An arginine on one of the target's strands was the most distinctive residue of the site, met by both chains of the starting antibody Fv at once. The target was a DRBM domain-containing protein from Thanatephorus cucumeris. All structures here were predicted, and every change in binding was computed from them rather than measured.

Target sequence: MVYKTTPGVRRKLHNRYLFHSIELTHPLAQFLSSPSMPSPYKFEDPSDKSYSAQLQECSERHKFVLEQRLITRPENGRDVHKFYFIIDGIPYTQHTATSTSTVKEAKNEAAGFIINSGILKKFTG

Starting design: VH: EVQLVESGGGLVQPGRSLRLSCTTSGFTFSNSAMSWFRQAPGKGLEWVGFIRINTRNGTAEYAAFVKGRFTISRDDSRSIAYLQMTSLKPEDTAVYYCSRLSSPIGAYDYWGQGTLVTVSS VL: DILMTQTPLSLSVTPGQPASISCKSSQSSLSGNVERLIYWYLQKPGQSPQLLIYENSNRFSGVPERFSGSGSGTDFTLKIRRVEAEDVGVYYCMQIFQPPYTFGQGTKVEIK

Predicted complex (target, then binder):
Amino acid sequence: MVYKTTPGVRRKLHNRYLFHSIELTHPLAQFLSSPSMPSPYKFEDPSDKSYSAQLQECSERHKFVLEQRLITRPENGRDVHKFYFIIDGIPYTQHTATSTSTVKEAKNEAAGFIINSGILKKFTG
Amino acid sequence: EVQLVESGGGLVQPGRSLRLSCTTSGFTFSNSAMSWFRQAPGKGLEWVGFIRINTRNGTAEYAAFVKGRFTISRDDSRSIAYLQMTSLKPEDTAVYYCSRLSSPIGAYDYWGQGTLVTVSS
Amino acid sequence: DILMTQTPLSLSVTPGQPASISCKSSQSSLSGNVERLIYWYLQKPGQSPQLLIYENSNRFSGVPERFSGSGSGTDFTLKIRRVEAEDVGVYYCMQIFQPPYTFGQGTKVEIK
Repeated sequence: MVYKTTPGVRRKLHNRYLFHSIELTHPLAQFLSSPSMPSPYKFEDPSDKSYSAQLQECSERHKFVLEQRLITRPENGRDVHKFYFIIDGIPYTQHTATSTSTVKEAKNEAAGFIINSGILKKFTG
Repeated sequence: EVQLVESGGGLVQPGRSLRLSCTTSGFTFSNSAMSWFRQAPGKGLEWVGFIRINTRNGTAEYAAFVKGRFTISRDDSRSIAYLQMTSLKPEDTAVYYCSRLSSPIGAYDYWGQGTLVTVSS
Repeated sequence: DILMTQTPLSLSVTPGQPASISCKSSQSSLSGNVERLIYWYLQKPGQSPQLLIYENSNRFSGVPERFSGSGSGTDFTLKIRRVEAEDVGVYYCMQIFQPPYTFGQGTKVEIK
């Protein structure tokens, strides 16, 4: 089973860029109103907002493509879920989460590994 | 069908430059990171580097032996990846392959047939 | 760098007999619950590499069922239940755990 970026996320980002239209009025106004690089996303305590929600918001703010890969196998009569993210087409399998409970828990753990690893600095700065 | 075709290899003298092309079809090139690999005659496979998708300047990373001599780039409008090689050395003699990283399976699933680069005086 | 060590480096197999290839990834300074996922390729004589197994145990599309992958942690195995003449070539394990991406040295499989 394979997931790409959430289709809605991509279309939202595309639409935002279209609505960030630089066809507003004047070339100098365009330069003055052009968005600079957004400020780095500020990560919060996961008890306030889940790691997976924060990672998704980070990808929307900083315009990197976030995809996911889920591997589910039966082991000893239980489904074992392995989950990792793919960022701008590169898999981060060193940050694979393994869970015997739910896919949602595996996804949230993998997001936490990504956030806490510091790799997002190259995408947010 | 997914196809990758490497081209641009040949015989060159040490210190010279060469640009390899990876022409692709049968998939959405702009959604895939791309890698270059090489294989010296009679030797094993070696990763050269990859280039990310172009959402943020299409950044590339390289194996240590490259030492700034090679540059990977991509042209999404033509579905072509490039390997620009400069300051070529005899130890760069190899068959060069390109491959895409398939997001659905997280693997380099399809490879081109390769193009031979021979660096010799 | 992650070293991938294959054993044996060469196999000579009677058709219809099993073959088994080991791949061990080096221990890094990484700790915790890091899962290593590895990939197996076959390079037939005069051909480019072709994917056989991805993520330790998944057969790629069109790969015969006689091929199976297993293992976890740092120890991985490719098995061919009954070797056929078309299976000759060099088998490589590969890691995409962290750059630089690395391959094992290769295992040459021949029919005797």

Numbering is sequential along each chain. That arginine, target Arg69, formed a salt bridge with light-chain Glu55 and a hydrogen bond with the backbone of heavy-chain Pro104. Nearby, both chains lay against a target loop running from Asp88 to Thr96.

## Heavy-chain Thr55Pro + light-chain Ser31Arg

This pair ranked higher than the starting design and was carried forward. In CDR-H2, proline gave up threonine's packing on target Val65 and hydrogen bond to Asp88, although neighbouring heavy-chain Asn54 picked up contacts with Asp88 and the Lys63 backbone. In CDR-L1, the long arginine hydrogen-bonded to target His95, where serine had held no steady contact. Neither mutation was tested alone, so the credit could not be divided.

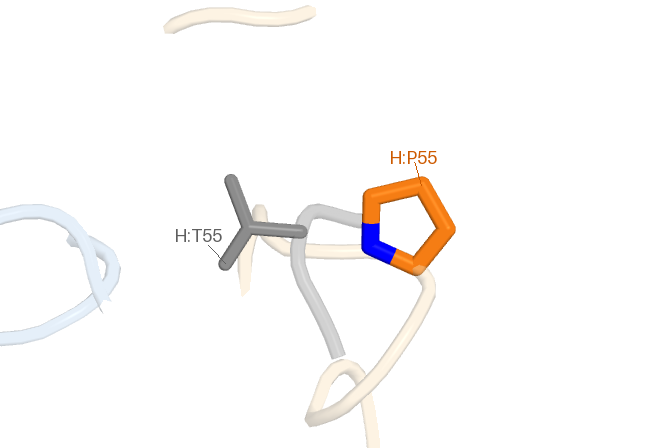
Heavy-chain Thr55Pro, with the old side chain gray and the new one orange; target residues, blue in these close-ups, are too distant to appear. Each close-up shows one of several predicted models, with close polar atoms joined by dashes; only those that persist from model to model count as bonds in the text.

## Light-chain Leu37Ala

Light-chain Leu37Ala ranked far worse than the best design so far. This CDR-L1 leucine had packed against target Tyr84 and Thr93, while alanine kept no steady contact. Packing on target Ile71 and Pro91 by other light-chain residues also disappeared, suggesting that the leucine's nonpolar bulk helped seat the whole chain.

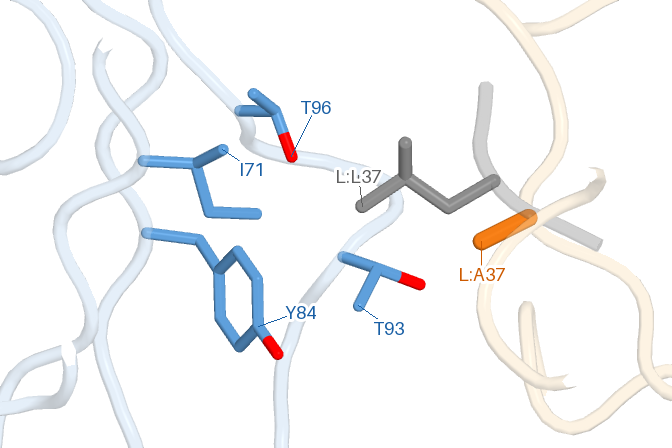
Light-chain Leu37Ala with target Ile71, Tyr84, Thr93 and Thr96.

## Heavy-chain Leu101Ala + light-chain Glu35Gln

Together, heavy-chain Leu101Ala + light-chain Glu35Gln made a poorer predicted binder. Shortening the CDR-H3 leucine removed its packing on target Pro91 and left only a glancing contact with Gly89. In CDR-L1, glutamine still lay against target Lys82 and added a hydrogen bond, but lacked glutamate's complementary charge. Either loss could have been responsible.

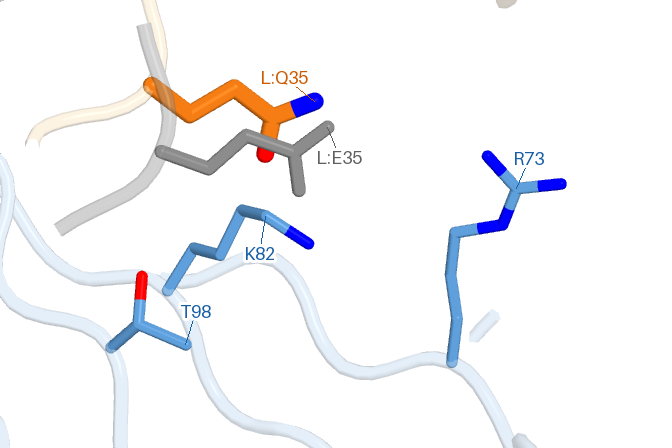
Light-chain Glu35Gln with target Arg73, Lys82 and Thr98.

## Heavy-chain Ile105Val + light-chain Ile96Ala

Trimming these two isoleucines was predicted to weaken binding. The CDR-H3 residue only grazed the target before and after, whereas the CDR-L3 residue lost its packing on target Pro91. Heavy-chain Ser103 also lost its hydrogen bond to target Glu67, and light-chain Leu37 its packing on Tyr84. The smaller side chains may have loosened the fit, though their effects were not separated.

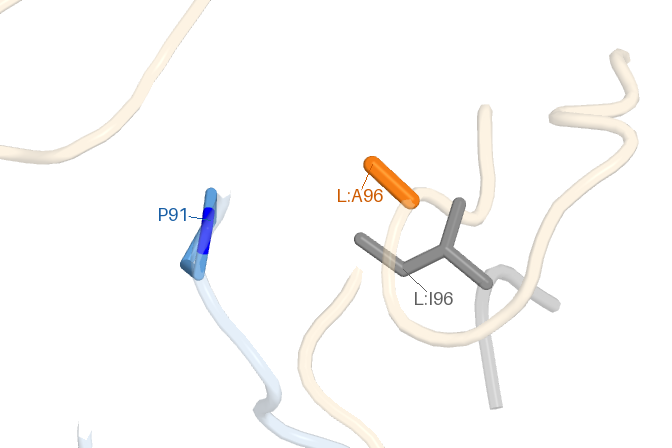
Light-chain Ile96Ala with target Pro91.

## Light-chain Glu55Tyr

With tyrosine at this CDR-L2 position, the variant ranked lower. Glutamate had formed the salt bridge with target Arg69, packed on Ile71 and hydrogen-bonded to Tyr84. Tyrosine made hydrogen bonds to both Arg69 and Tyr84, but the salt bridge and Ile71 contact were gone, as was light-chain Ser57's bond to target Arg73. A neutral ring was probably an inadequate substitute for a negative charge in this basic patch.

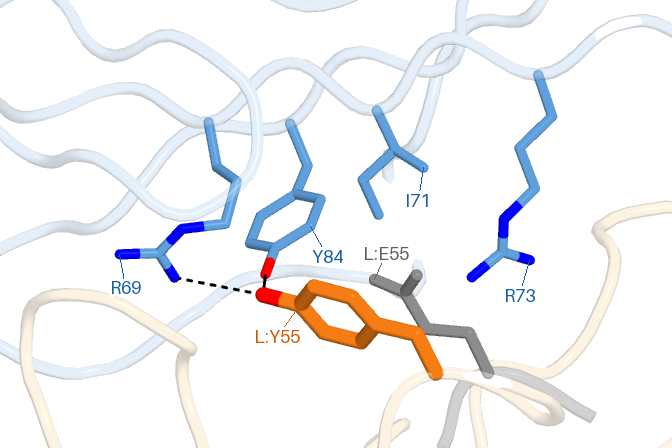
Light-chain Glu55Tyr with target Arg69, Ile71, Arg73 and Tyr84.

## Light-chain Asn33Met

Light-chain Asn33Met left the ranking about the same and was not kept. The CDR-L1 asparagine had only brushed target Thr98 and Glu109, and methionine found no lasting partner. Light-chain Glu35 lost its packing on target Lys82 at no evident cost.

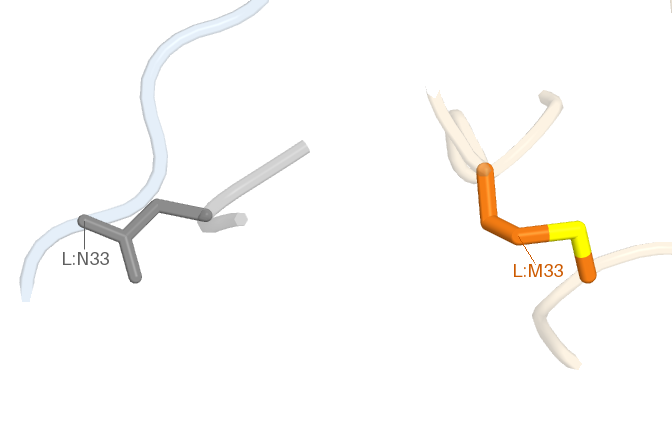
Light-chain Asn33Met, with no target residue near enough to be drawn.

## Light-chain Tyr54Asn

The framework mutation light-chain Tyr54Asn was predicted to bind worse. Both residues made only marginal contact with target Arg69, so the direct contacts did not explain the result. Heavy-chain Ser103 gained a hydrogen bond to target Arg10, while light-chain Ser57 lost its bond to Arg73. The ring may have helped position the adjoining CDR-L2.

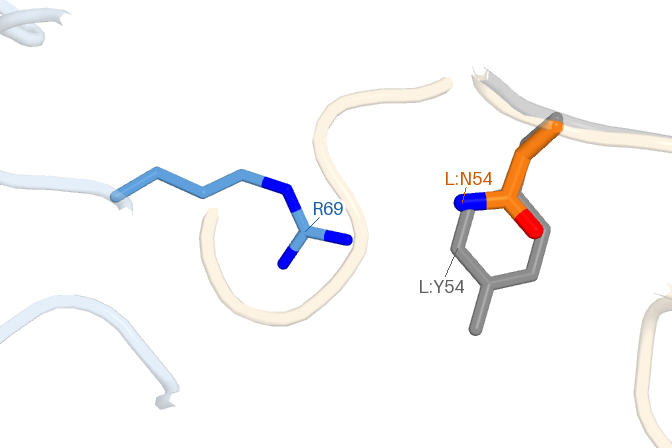
Light-chain Tyr54Asn with target Arg69.

## Heavy-chain Arg56Glu

Reversing this CDR-H2 charge gave a variant that ranked worse. Arginine had hydrogen-bonded to the backbone of target His62, and glutamate made no steady contact. Arginine can donate a hydrogen bond to a backbone carbonyl, whereas a carboxylate cannot, which plausibly accounted for the decline.

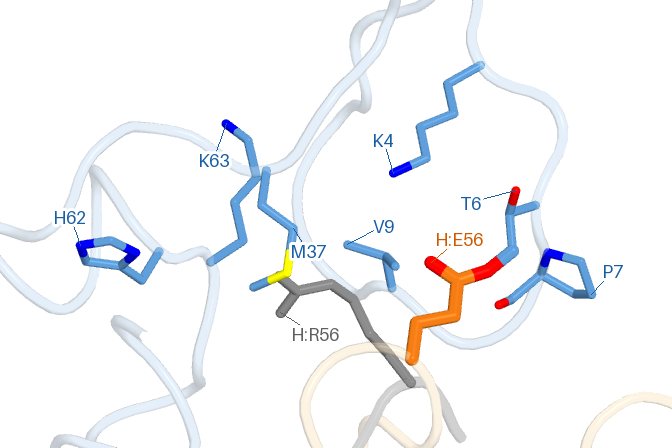
Heavy-chain Arg56Glu with target residues including His62 and Lys63.

## Heavy-chain Ala33Val

Heavy-chain Ala33Val produced a poorer predicted binder. In CDR-H1, valine lay against target Gly89 and Ile90 just as alanine had, but contacts elsewhere with target Lys63, Ile71 and Pro91 were lost. The branched side chain may have been too large for this close approach, nudging the antibody out of position.

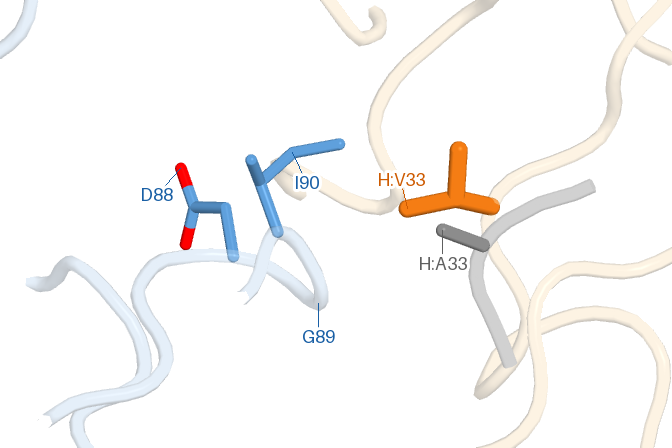
Heavy-chain Ala33Val with target Asp88, Gly89 and Ile90.

## Heavy-chain Asn57Leu

Leucine here ranked about level with the best design so far and was not adopted. The CDR-H2 asparagine's packing on target Phe123 disappeared, while heavy-chain Arg52 regained a hydrogen bond to target Tyr92. Either these changes offset each other or neither mattered much.

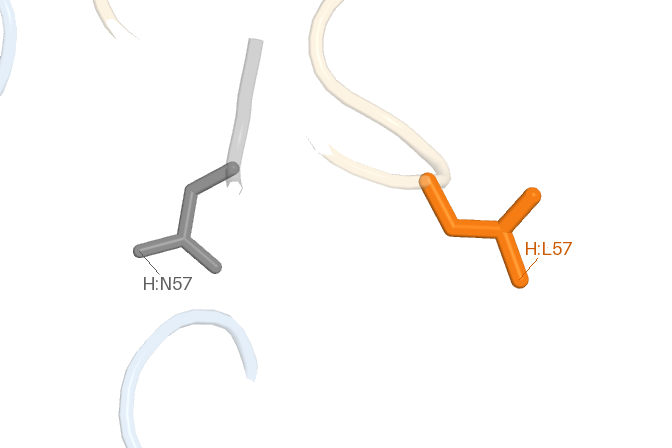
Heavy-chain Asn57Leu, with no target residue within drawing range.

## Light-chain Asn58Ser

Light-chain Asn58Ser was predicted to strengthen binding and joined the best design so far. The CDR-L2 asparagine had merely skimmed target Arg69, whereas serine hydrogen-bonded to Arg73. The backbone of light-chain Ile96 also recovered a hydrogen bond to target Thr93. A compact hydroxyl seemed better placed than the longer amide to engage the arginine.

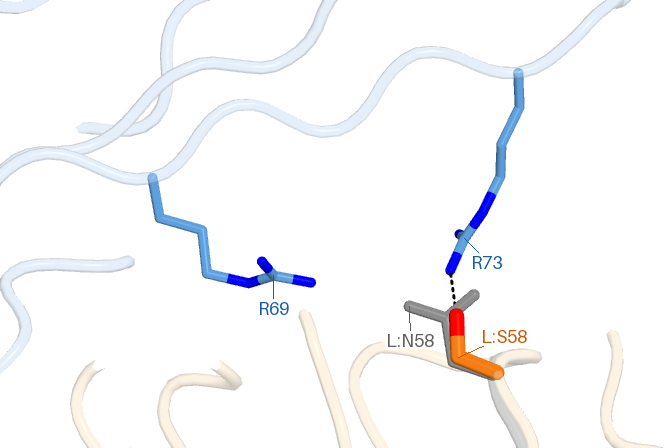
Light-chain Asn58Ser with target Arg69 and Arg73.

## Heavy-chain Leu101Phe

Phenylalanine at this CDR-H3 position gave a better predicted binder and was retained. It kept leucine's packing on target Pro91 and extended to Ile86, while the backbone of heavy-chain Ile105 gained a hydrogen bond to target Arg69. The ring probably covered this nonpolar patch more fully. That reading also fitted the earlier decline with alanine, although a second mutation had been present there.

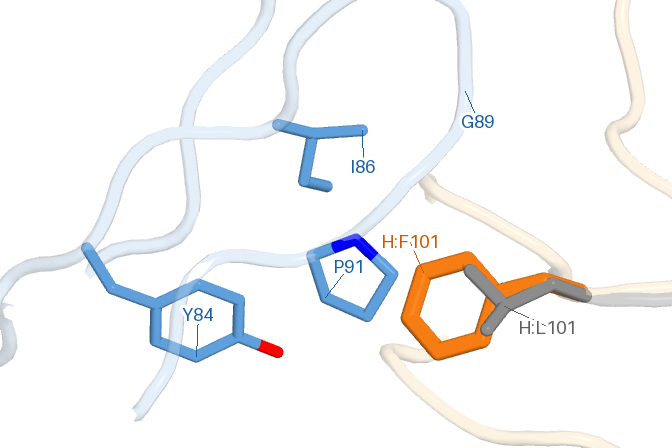
Heavy-chain Leu101Phe with target Tyr84, Ile86, Gly89 and Pro91.

## Heavy-chain Gly106Glu

Heavy-chain Gly106Glu ranked far lower. The CDR-H3 glycine had lightly touched target Arg69 and Tyr84; glutamate pressed against Arg69 and Ile86 without forming a salt bridge. Meanwhile, heavy-chain Phe101 lost target Ile86, and the hydrogen bonds from heavy-chain Ser103 to Glu67 and Ile105 to Arg69 broke. The new side chain probably crowded the loop and placed a charge against nonpolar surface.

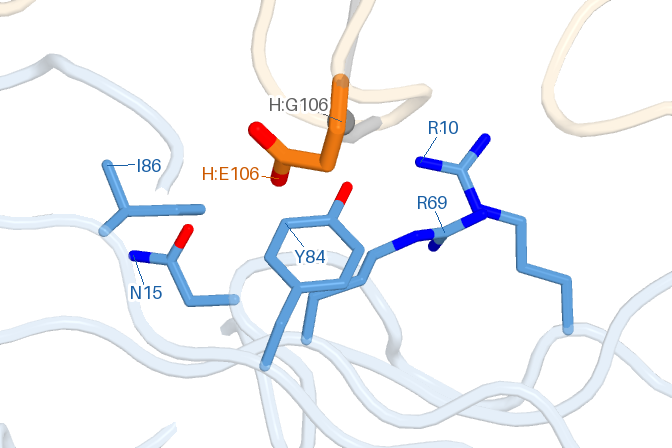
Heavy-chain Gly106Glu with target residues including Arg69, Tyr84 and Ile86.

## Heavy-chain Asn54Trp

Tryptophan at this CDR-H2 position ranked much the same and was left out. Asparagine had packed on target Asp88, while the larger ring formed no stable contact, and light-chain Phe97 lost its packing on target Thr93. Neither lost contact appeared to carry much weight.

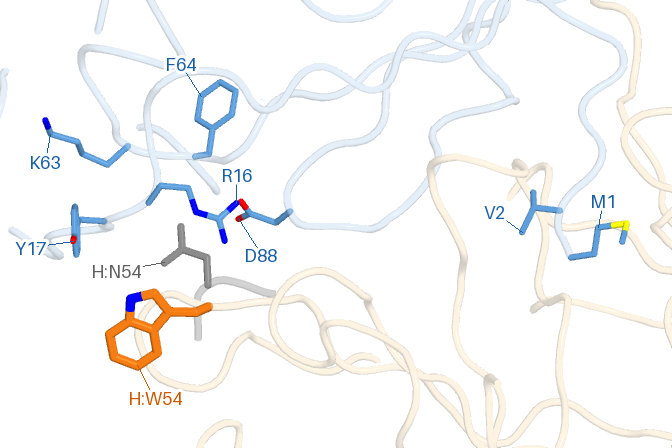
Heavy-chain Asn54Trp with target residues including Lys63, Phe64 and Asp88.

## Light-chain Glu55Leu + Ile96Lys

Light-chain Glu55Leu + Ile96Lys was predicted to bind far worse. The complex could not be placed with confidence, so its new contacts were unknown. Glutamate had engaged target Arg69, Ile71, Arg73 and Tyr84, and the isoleucine backbone had bonded to target Thr93. Leucine removed the charge that paired with Arg69, while lysine added one at a previously nonpolar position. The tyrosine variant made the first a plausible cause, but both may have contributed.

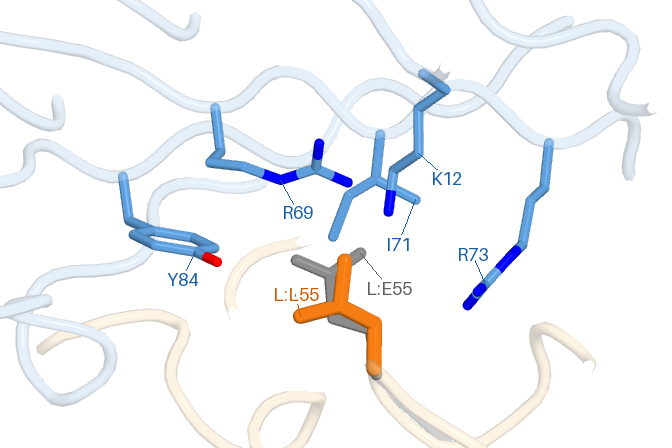
Light-chain Glu55Leu laid onto the earlier design's pose, with target residues including Arg69, Ile71, Arg73 and Tyr84.

## The resulting design

The overall best design carried heavy-chain Thr55Pro + Leu101Phe and light-chain Ser31Arg + Asn58Ser. It ranked far better than the start, with a confidently predicted interface in which light-chain Arg31 reached target Gln94, His95 and Phe113.

Final sequence: VH: EVQLVESGGGLVQPGRSLRLSCTTSGFTFSNSAMSWFRQAPGKGLEWVGFIRINPRNGTAEYAAFVKGRFTISRDDSRSIAYLQMTSLKPEDTAVYYCSRFSSPIGAYDYWGQGTLVTVSS VL: DILMTQTPLSLSVTPGQPASISCKSSQSSLRGNVERLIYWYLQKPGQSPQLLIYENSSRFSGVPERFSGSGSGTDFTLKIRRVEAEDVGVYYCMQIFQPPYTFGQGTKVEIK

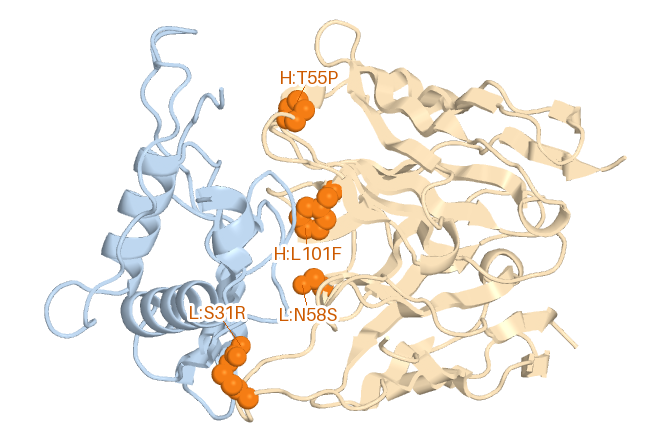
The final complex, with the target pale blue, the binder pale orange and the side chains that differ from the start as orange spheres.

## What the target wanted

The predictions favored polar partners for target Arg69 and Arg73: an acid at light-chain 55, small hydroxyl side chains at light-chain 57 and 58, and CDR-H3 backbone hydrogen bonds. They also favored nonpolar bulk alongside, with leucine at light-chain 37 against target Tyr84 and Thr93, and phenylalanine at heavy-chain 101 across target Ile86 and Pro91. Light-chain Tyr54 and heavy-chain Arg56 were worth keeping, while support for light-chain Arg31 and Ile96 and heavy-chain Pro55 came only from paired mutations.

Where the fit was close, the predictions favored the smallest residues, alanine at heavy-chain 33 and glycine at heavy-chain 106. Larger hydrophobic side chains at light-chain 33 or heavy-chain 54 and 57 brought no predicted gain. The changes to avoid were shrinking light-chain Leu37, removing the charge of light-chain Glu55, reversing that of heavy-chain Arg56 and crowding CDR-H3, even with an acid close to target Arg69.